The starting design was a 91-residue minibinder directed at a CSD domain-containing protein, of which the sequence below may be a single domain.

Target: MAVQGTVKWFNAEKGFGFISPDNGGADVFVHYSEIQSNGYRTLEENQRVEFEIGQGQKGPQAQAVRPL

Starting design: SEEEAAEGGLSEETVTNIQIQFGLILIATGYKKKIAKNIEKAVNLIAKKAKKYRLKLDVNKLRRLLKKGSFSQIMRFLSKVADEAQKAQNQ

A model of the two together, with the target as the first chain:
Amino acid sequence: MAVQGTVKWFNAEKGFGFISPDNGGADVFVHYSEIQSNGYRTLEENQRVEFEIGQGQKGPQAQAVRPL
Amino acid sequence: SEEEAAEGGLSEETVTNIQIQFGLILIATGYKKKIAKNIEKAVNLIAKKAKKYRLKLDVNKLRRLLKKGSFSQIMRFLSKVADEAQKAQNQ
Repeated sequence: MAVQGTVKWFNAEKGFGFISPDNGGADVFVHYSEIQSNGYRTLEENQRVEFEIGQGQKGPQAQAVRPL
Repeated sequence: SEEEAAEGGLSEETVTNIQIQFGLILIATGYKKKIAKNIEKAVNLIAKKAKKYRLKLDVNKLRRLLKKGSFSQIMRFLSKVADEAQKAQNQ
């Protein structure tokens, strides 16, 4: 089930960041490869997104991240 | 994490992993509640990792940022600290 949230911080040069879910869950790591945008595989601070929370090697991570 | 890196620079991959771990420490310690115990735990864990990789960390500035700064401000500061270790490989 997809959740909505807000990008807390994103480093476009290194391709990672953190997203705060709207439902009060813990902030989650995002890698740029999970961004579903043909021309915009980057995120901005405070950007609204929809995503799924999955398991990665470093714990929970955002997957299928779509800009809203 | 691997063994302590040789004096000099760290690879870009190692620097990126350190920066990710800094962010995970911030989340795990609950520093956002601005409780002194949580802030000091974050300082201690971050400083320990910085010492392991011989990063130059201004602990007083980190503590001020943890008390008053946003996640973005803290991550920007810590990312710069780690990025400087990559530059040091040219010494």

The binder rested its first and fourth helices against the target's aromatic strand residues Trp9, Phe16, Phe18 and Phe29. From helix 1, Thr16 and Gln19 met target Lys14 and Phe16, Ile20 lay against Phe16, Phe29 and Lys58, Ile27 met Phe18 and Asp27, and Asn17 hydrogen-bonded to Lys58. From helix 4, Phe71 and Met75 covered target Trp9, Ser72 and Arg76 engaged Glu45, and Asp83 paired with Lys14. Binder Lys32, in a loop, paired with target Asp27 but also lay near the like-charged Lys8.

All structures and outcomes here reflect a computational view of the interface, and none was measured.

## Mutant 1

Replacing asparagine 17 with tryptophan and glutamine 19 with valine was predicted to be deleterious. Trp17 leaned on target Lys58 without the former hydrogen bond, and Val19 kept Phe16 but lost Lys14. Binder Thr16 also lost target Lys14, and binder Lys32 its salt bridge, suggesting a weakened polar rim.

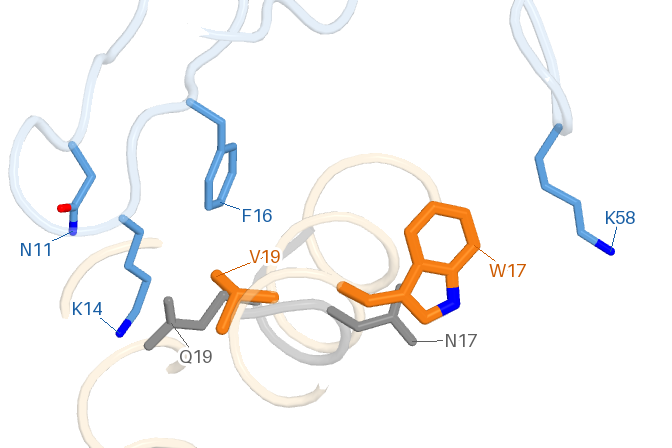
Asparagine 17 to tryptophan and glutamine 19 to valine near target Lys14, Phe16 and Lys58, with old side chains gray, new ones orange and target residues blue. In every panel, a dashed line is a polar contact in that particular model; the text counts only contacts that most of the models share.

## Mutant 2

Isoleucine 20 to glutamate, with serine 79 to threonine, gave a predicted gain. Glu20 preserved the packing against target Phe16 and Phe29 and added a salt bridge to Lys58, whereas residue 79 only grazed the target before and after. The new charge pair is the likelier cause, although it was not tested alone. This mutant became the parent sequence.

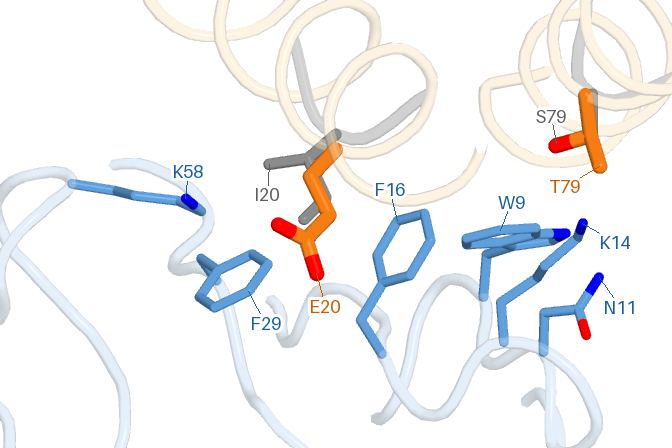
Isoleucine 20 to glutamate and serine 79 to threonine, with target Trp9, Phe16, Phe29 and Lys58.

## Mutant 3

Glutamate 20 to glutamine and leucine 24 to methionine produced a much poorer predicted binder. Gln20 retained the aromatic contacts but lost the salt bridge to target Lys58. Met24, one turn along helix 1, kept leucine's contacts with target Phe18 and Lys58 and added Phe29, so the missing charge is the more evident explanation.

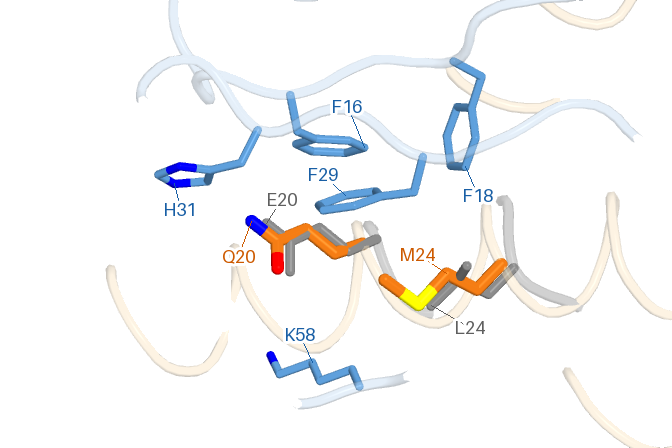
Glutamate 20 to glutamine and leucine 24 to methionine, with target Phe16, Phe18, Phe29 and Lys58.

## Mutant 4

Leucine 24 to tyrosine and isoleucine 27 to asparagine caused a large predicted loss. Both original residues had touched target Phe18, and neither replacement did. Tyr24 lay against target Phe29, Lys58 and Gly59, while Asn27 hydrogen-bonded to the backbone of target Asp27, apparently a poor exchange for nonpolar cover of the ring.

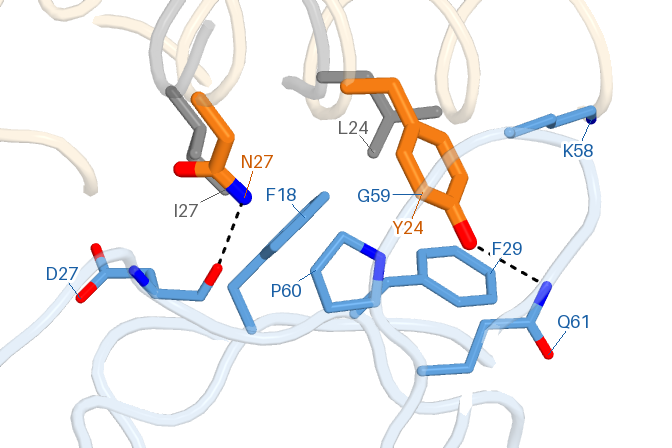
Leucine 24 to tyrosine and isoleucine 27 to asparagine, with target Phe18, Asp27, Phe29 and Lys58.

## Mutant 5

Leucine 24 to tryptophan, again with isoleucine 27 to asparagine, strongly underperformed in silico. Trp24 reached target Phe29 and the loop from Lys58 to Pro60, and Asn27 made the same backbone bond, but both contacts with Phe18 were again absent. The effect of a bulky residue 24 could not be separated from that of the shared asparagine.

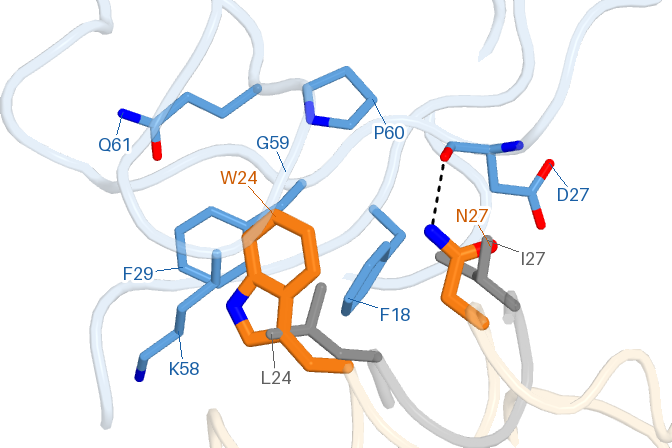
Leucine 24 to tryptophan and isoleucine 27 to asparagine, with target Phe18, Asp27, Phe29 and Pro60.

## Mutant 6

Serine 72 to alanine and alanine 85 to glycine, both in helix 4, were predicted to be deleterious. Ala72 touched target Trp9 but lacked the hydroxyl that had bonded to Glu45. Residue 85 made no lasting target contact, though a flexible glycine may have destabilized the helix.

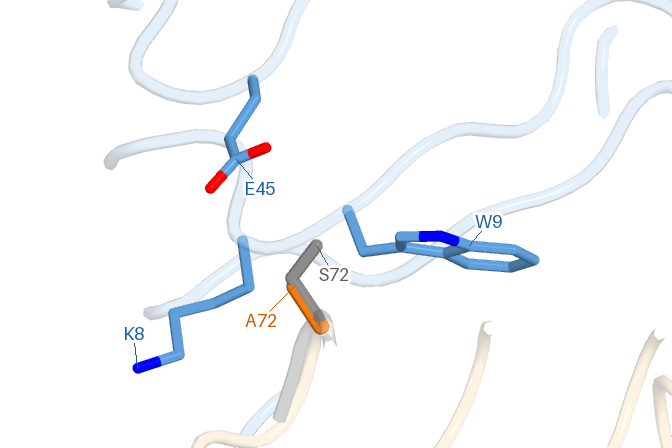
Serine 72 to alanine, with target Lys8, Trp9 and Glu45.

## Mutant 7

Glutamine 19 to glutamate and glutamate 20 to isoleucine gave a poorer predicted binder. Glu19 turned a hydrogen bond with target Lys14 into a salt bridge, and binder Thr79 settled against target Trp9. Ile20 kept the packing but could not pair with Lys58, suggesting that the acid was more useful at position 20 than at 19.

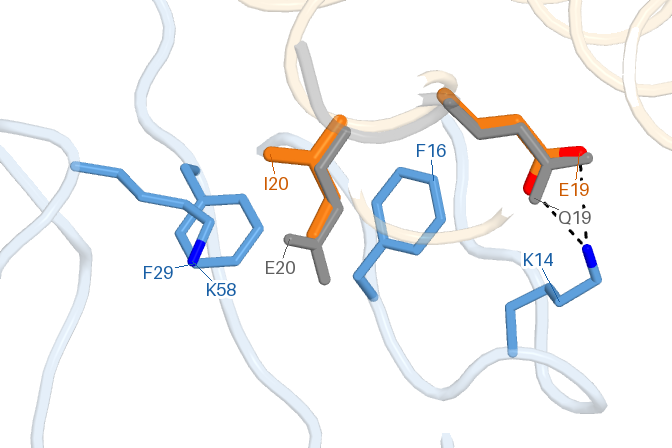
Glutamine 19 to glutamate and glutamate 20 to isoleucine, with target Lys14, Phe16, Phe29 and Lys58.

## Mutant 8

Valine 15 to glutamine and threonine 16 to valine brought a large predicted loss, and the binder could not be placed reliably. In the parent sequence, Val15 brushed target Lys14 and Thr16 rested on Phe16. These modest contacts did not explain so large an effect.

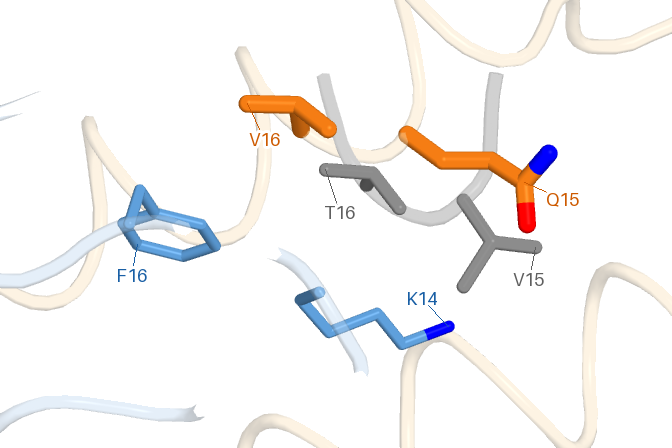
Valine 15 to glutamine and threonine 16 to valine, with target Lys14 and Phe16.

## Mutant 9

Asparagine 17 to leucine and methionine 75 to phenylalanine were predicted to be strongly deleterious. Leu17 gave up a marginal contact with target Lys58. Phe75 kept target Trp9 and Phe16 and added Phe18, but binder Gln19 lost its packing on Phe16. A rigid ring may have fitted this aromatic cluster less well than flexible methionine.

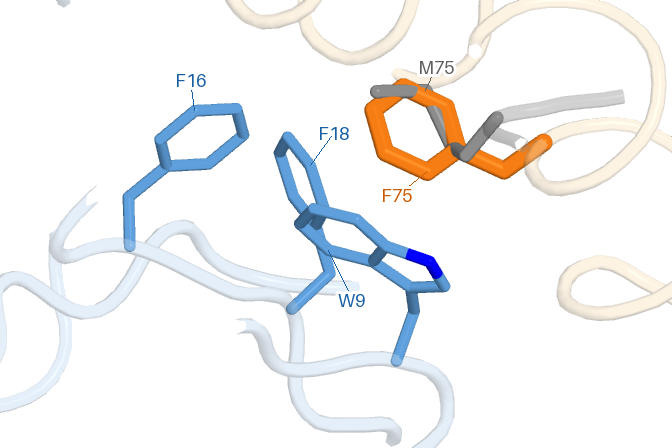
Methionine 75 to phenylalanine, with target Trp9, Phe16 and Phe18.

## Mutant 10

With glutamate 20 to isoleucine and serine 72 to tyrosine, the binder greatly underperformed in silico. Ile20 maintained its packing and Tyr72 met target Trp9, but the salt bridge to Lys58 and the hydrogen bond to Glu45 both disappeared. Nonpolar contact seemingly could not replace these polar links.

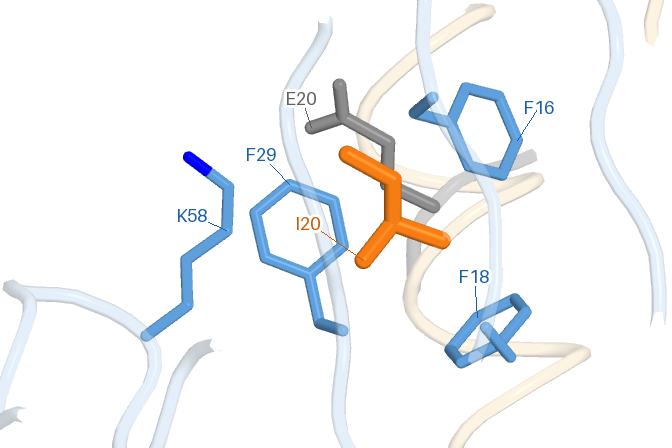
Glutamate 20 to isoleucine, with target Phe16, Phe18, Phe29 and Lys58.

## Mutant 11

Valine 15 to tryptophan and glycine 23 to leucine yielded a far poorer predicted binder with no dependable binding mode. Gly23, in helix 1, had just reached target Phe18, so a leucine there may have obstructed the helix's approach. The added bulk at position 15, near target Lys14, could also have contributed.

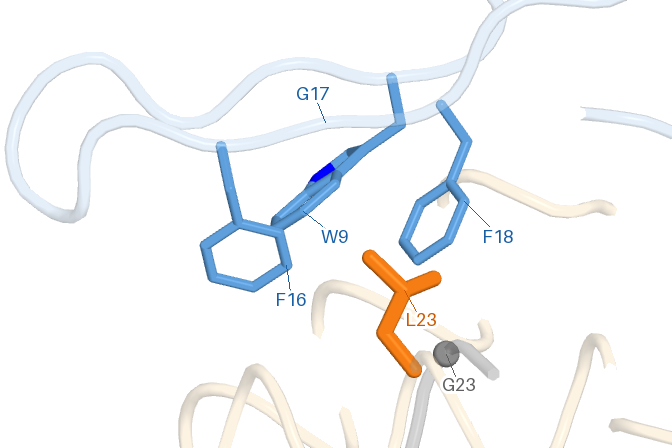
Glycine 23 to leucine, overlaid on the parent's pose, with target Trp9, Phe16, Gly17 and Phe18.

## Mutant 12

Valine 15 to tyrosine and glutamate 20 to arginine led to a predicted loss. Tyr15 lay against target Lys14 and Phe16, and Arg20 hydrogen-bonded to the backbone of target Gly59 and Pro60. However, the salt bridge to Lys58 gave way to neighboring positive charges and, amid other rearrangements, binder residues 20 and 75 lost target Phe16. These costs probably outweighed the new contacts.

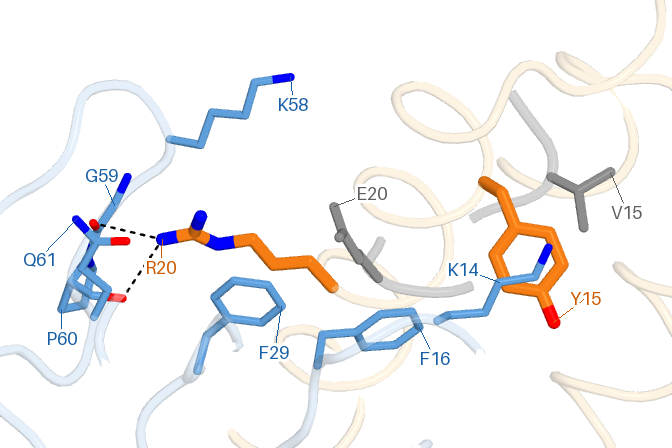
Valine 15 to tyrosine and glutamate 20 to arginine, with target Lys14, Phe16, Lys58, Gly59 and Pro60.

## Mutant 13

Glycine 23 to asparagine and isoleucine 27 to threonine were predicted to be highly deleterious, leaving the binder's placement uncertain. Both positions had faced target Phe18. Asparagine may have crowded that ring, while the smaller, more polar threonine would have offered it less nonpolar surface.

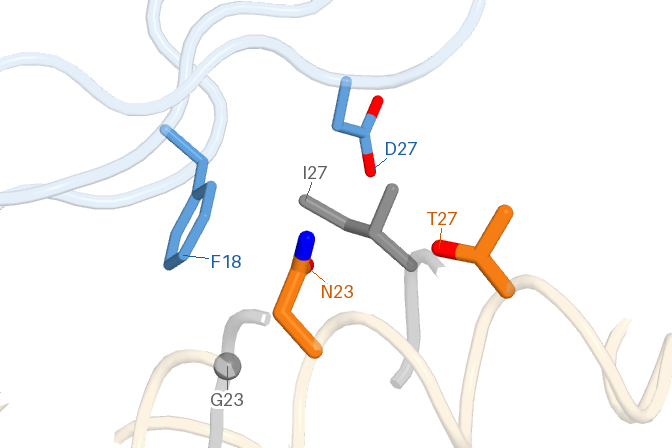
Glycine 23 to asparagine and isoleucine 27 to threonine, with target Phe18 and Asp27.

## Mutant 14

Glycine 23 to threonine and leucine 24 to phenylalanine resulted in a large predicted loss and no well-defined complex. Both added bulk beside target Phe18. Every side chain introduced at position 23 had coincided with an uncertain pose, consistent with a lack of room, although each came with a second replacement.

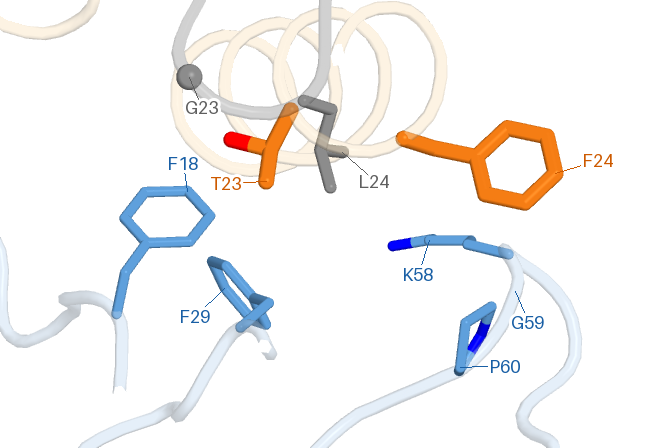
Glycine 23 to threonine and leucine 24 to phenylalanine, with target Phe18, Phe29 and Lys58.

## Mutant 15

Tyrosine 31 to serine and leucine 55 to valine were predicted to be beneficial. Both positions lay in binder loops and had no persistent target contact before or after, so the contacts did not explain the gain. An indirect effect on the binder's fold is possible. This mutant became the parent sequence.

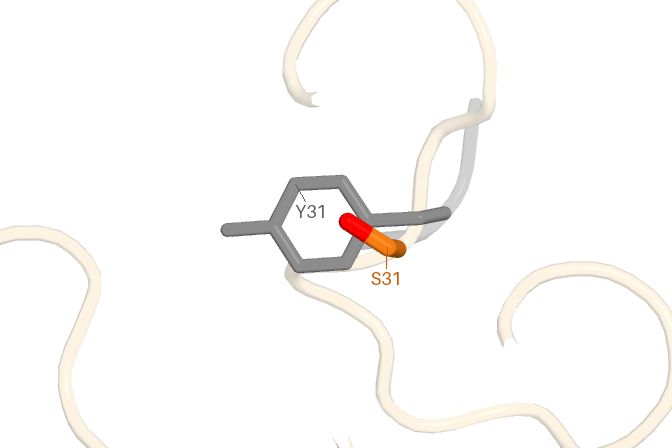
Tyrosine 31 to serine, with no target residue near enough to be drawn.

## Mutant 16

Glutamate 20 to tryptophan and phenylalanine 71 to glutamate made a much poorer predicted binder, whose position on the target was unresolved. Trp20 removed the charge that had paired with target Lys58, and Glu71 removed the ring that had rested on target Lys8, Trp9 and Phe18. The two contacting helices were probably compromised together.

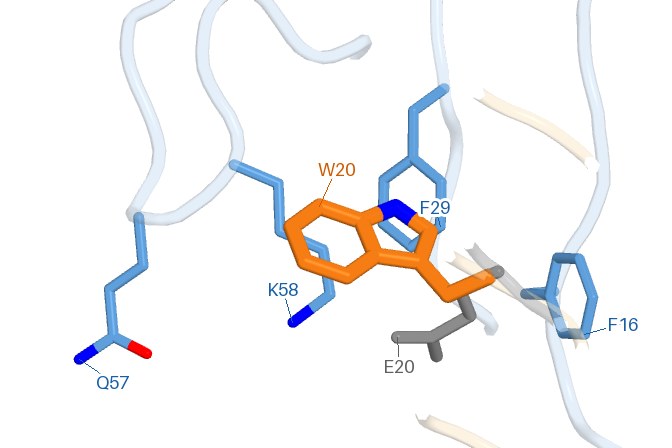
Glutamate 20 to tryptophan, overlaid on the parent's pose, with target Phe16, Phe29, Gln57 and Lys58.

## Final design

Mutant 15 was the best design and a far better predicted binder than the start, with a confidently modelled interface. It carried isoleucine 20 to glutamate, tyrosine 31 to serine, leucine 55 to valine and serine 79 to threonine.

Final sequence: SEEEAAEGGLSEETVTNIQEQFGLILIATGSKKKIAKNIEKAVNLIAKKAKKYRVKLDVNKLRRLLKKGSFSQIMRFLTKVADEAQKAQNQ

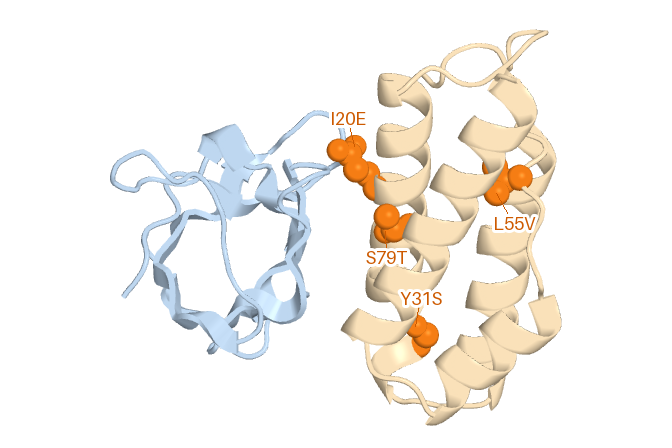
The final complex, with the target pale blue, the binder pale orange and side chains differing from the start as orange spheres.

The predictions favored a binder that covers the target's aromatic strands with closely fitting nonpolar side chains: aliphatic Leu24 and Ile27 over target Phe18, aromatic Phe71 against Trp9 and Phe18, and flexible Met75 against Trp9 and Phe16. Binder Gly23 appeared to leave room for this close approach.

Around that patch they favored polar partners for the target's charges, most clearly a glutamate at binder position 20, which both touched target Phe16 and Phe29 and paired with Lys58. The best design also kept binder Thr16 against target Phe16, Ser72 bonded to target Glu45, and Gln19 and Asp83 engaged with target Lys14.

Because replacements came in pairs, preferences at single positions remain inferences. With that caveat, the predictions argued against removing or reversing the charge at binder position 20, adding a side chain at 23, placing aromatic rings at 24 or 75, making 27 or 71 polar, and giving up the serine at 72, even when new contacts appeared in exchange.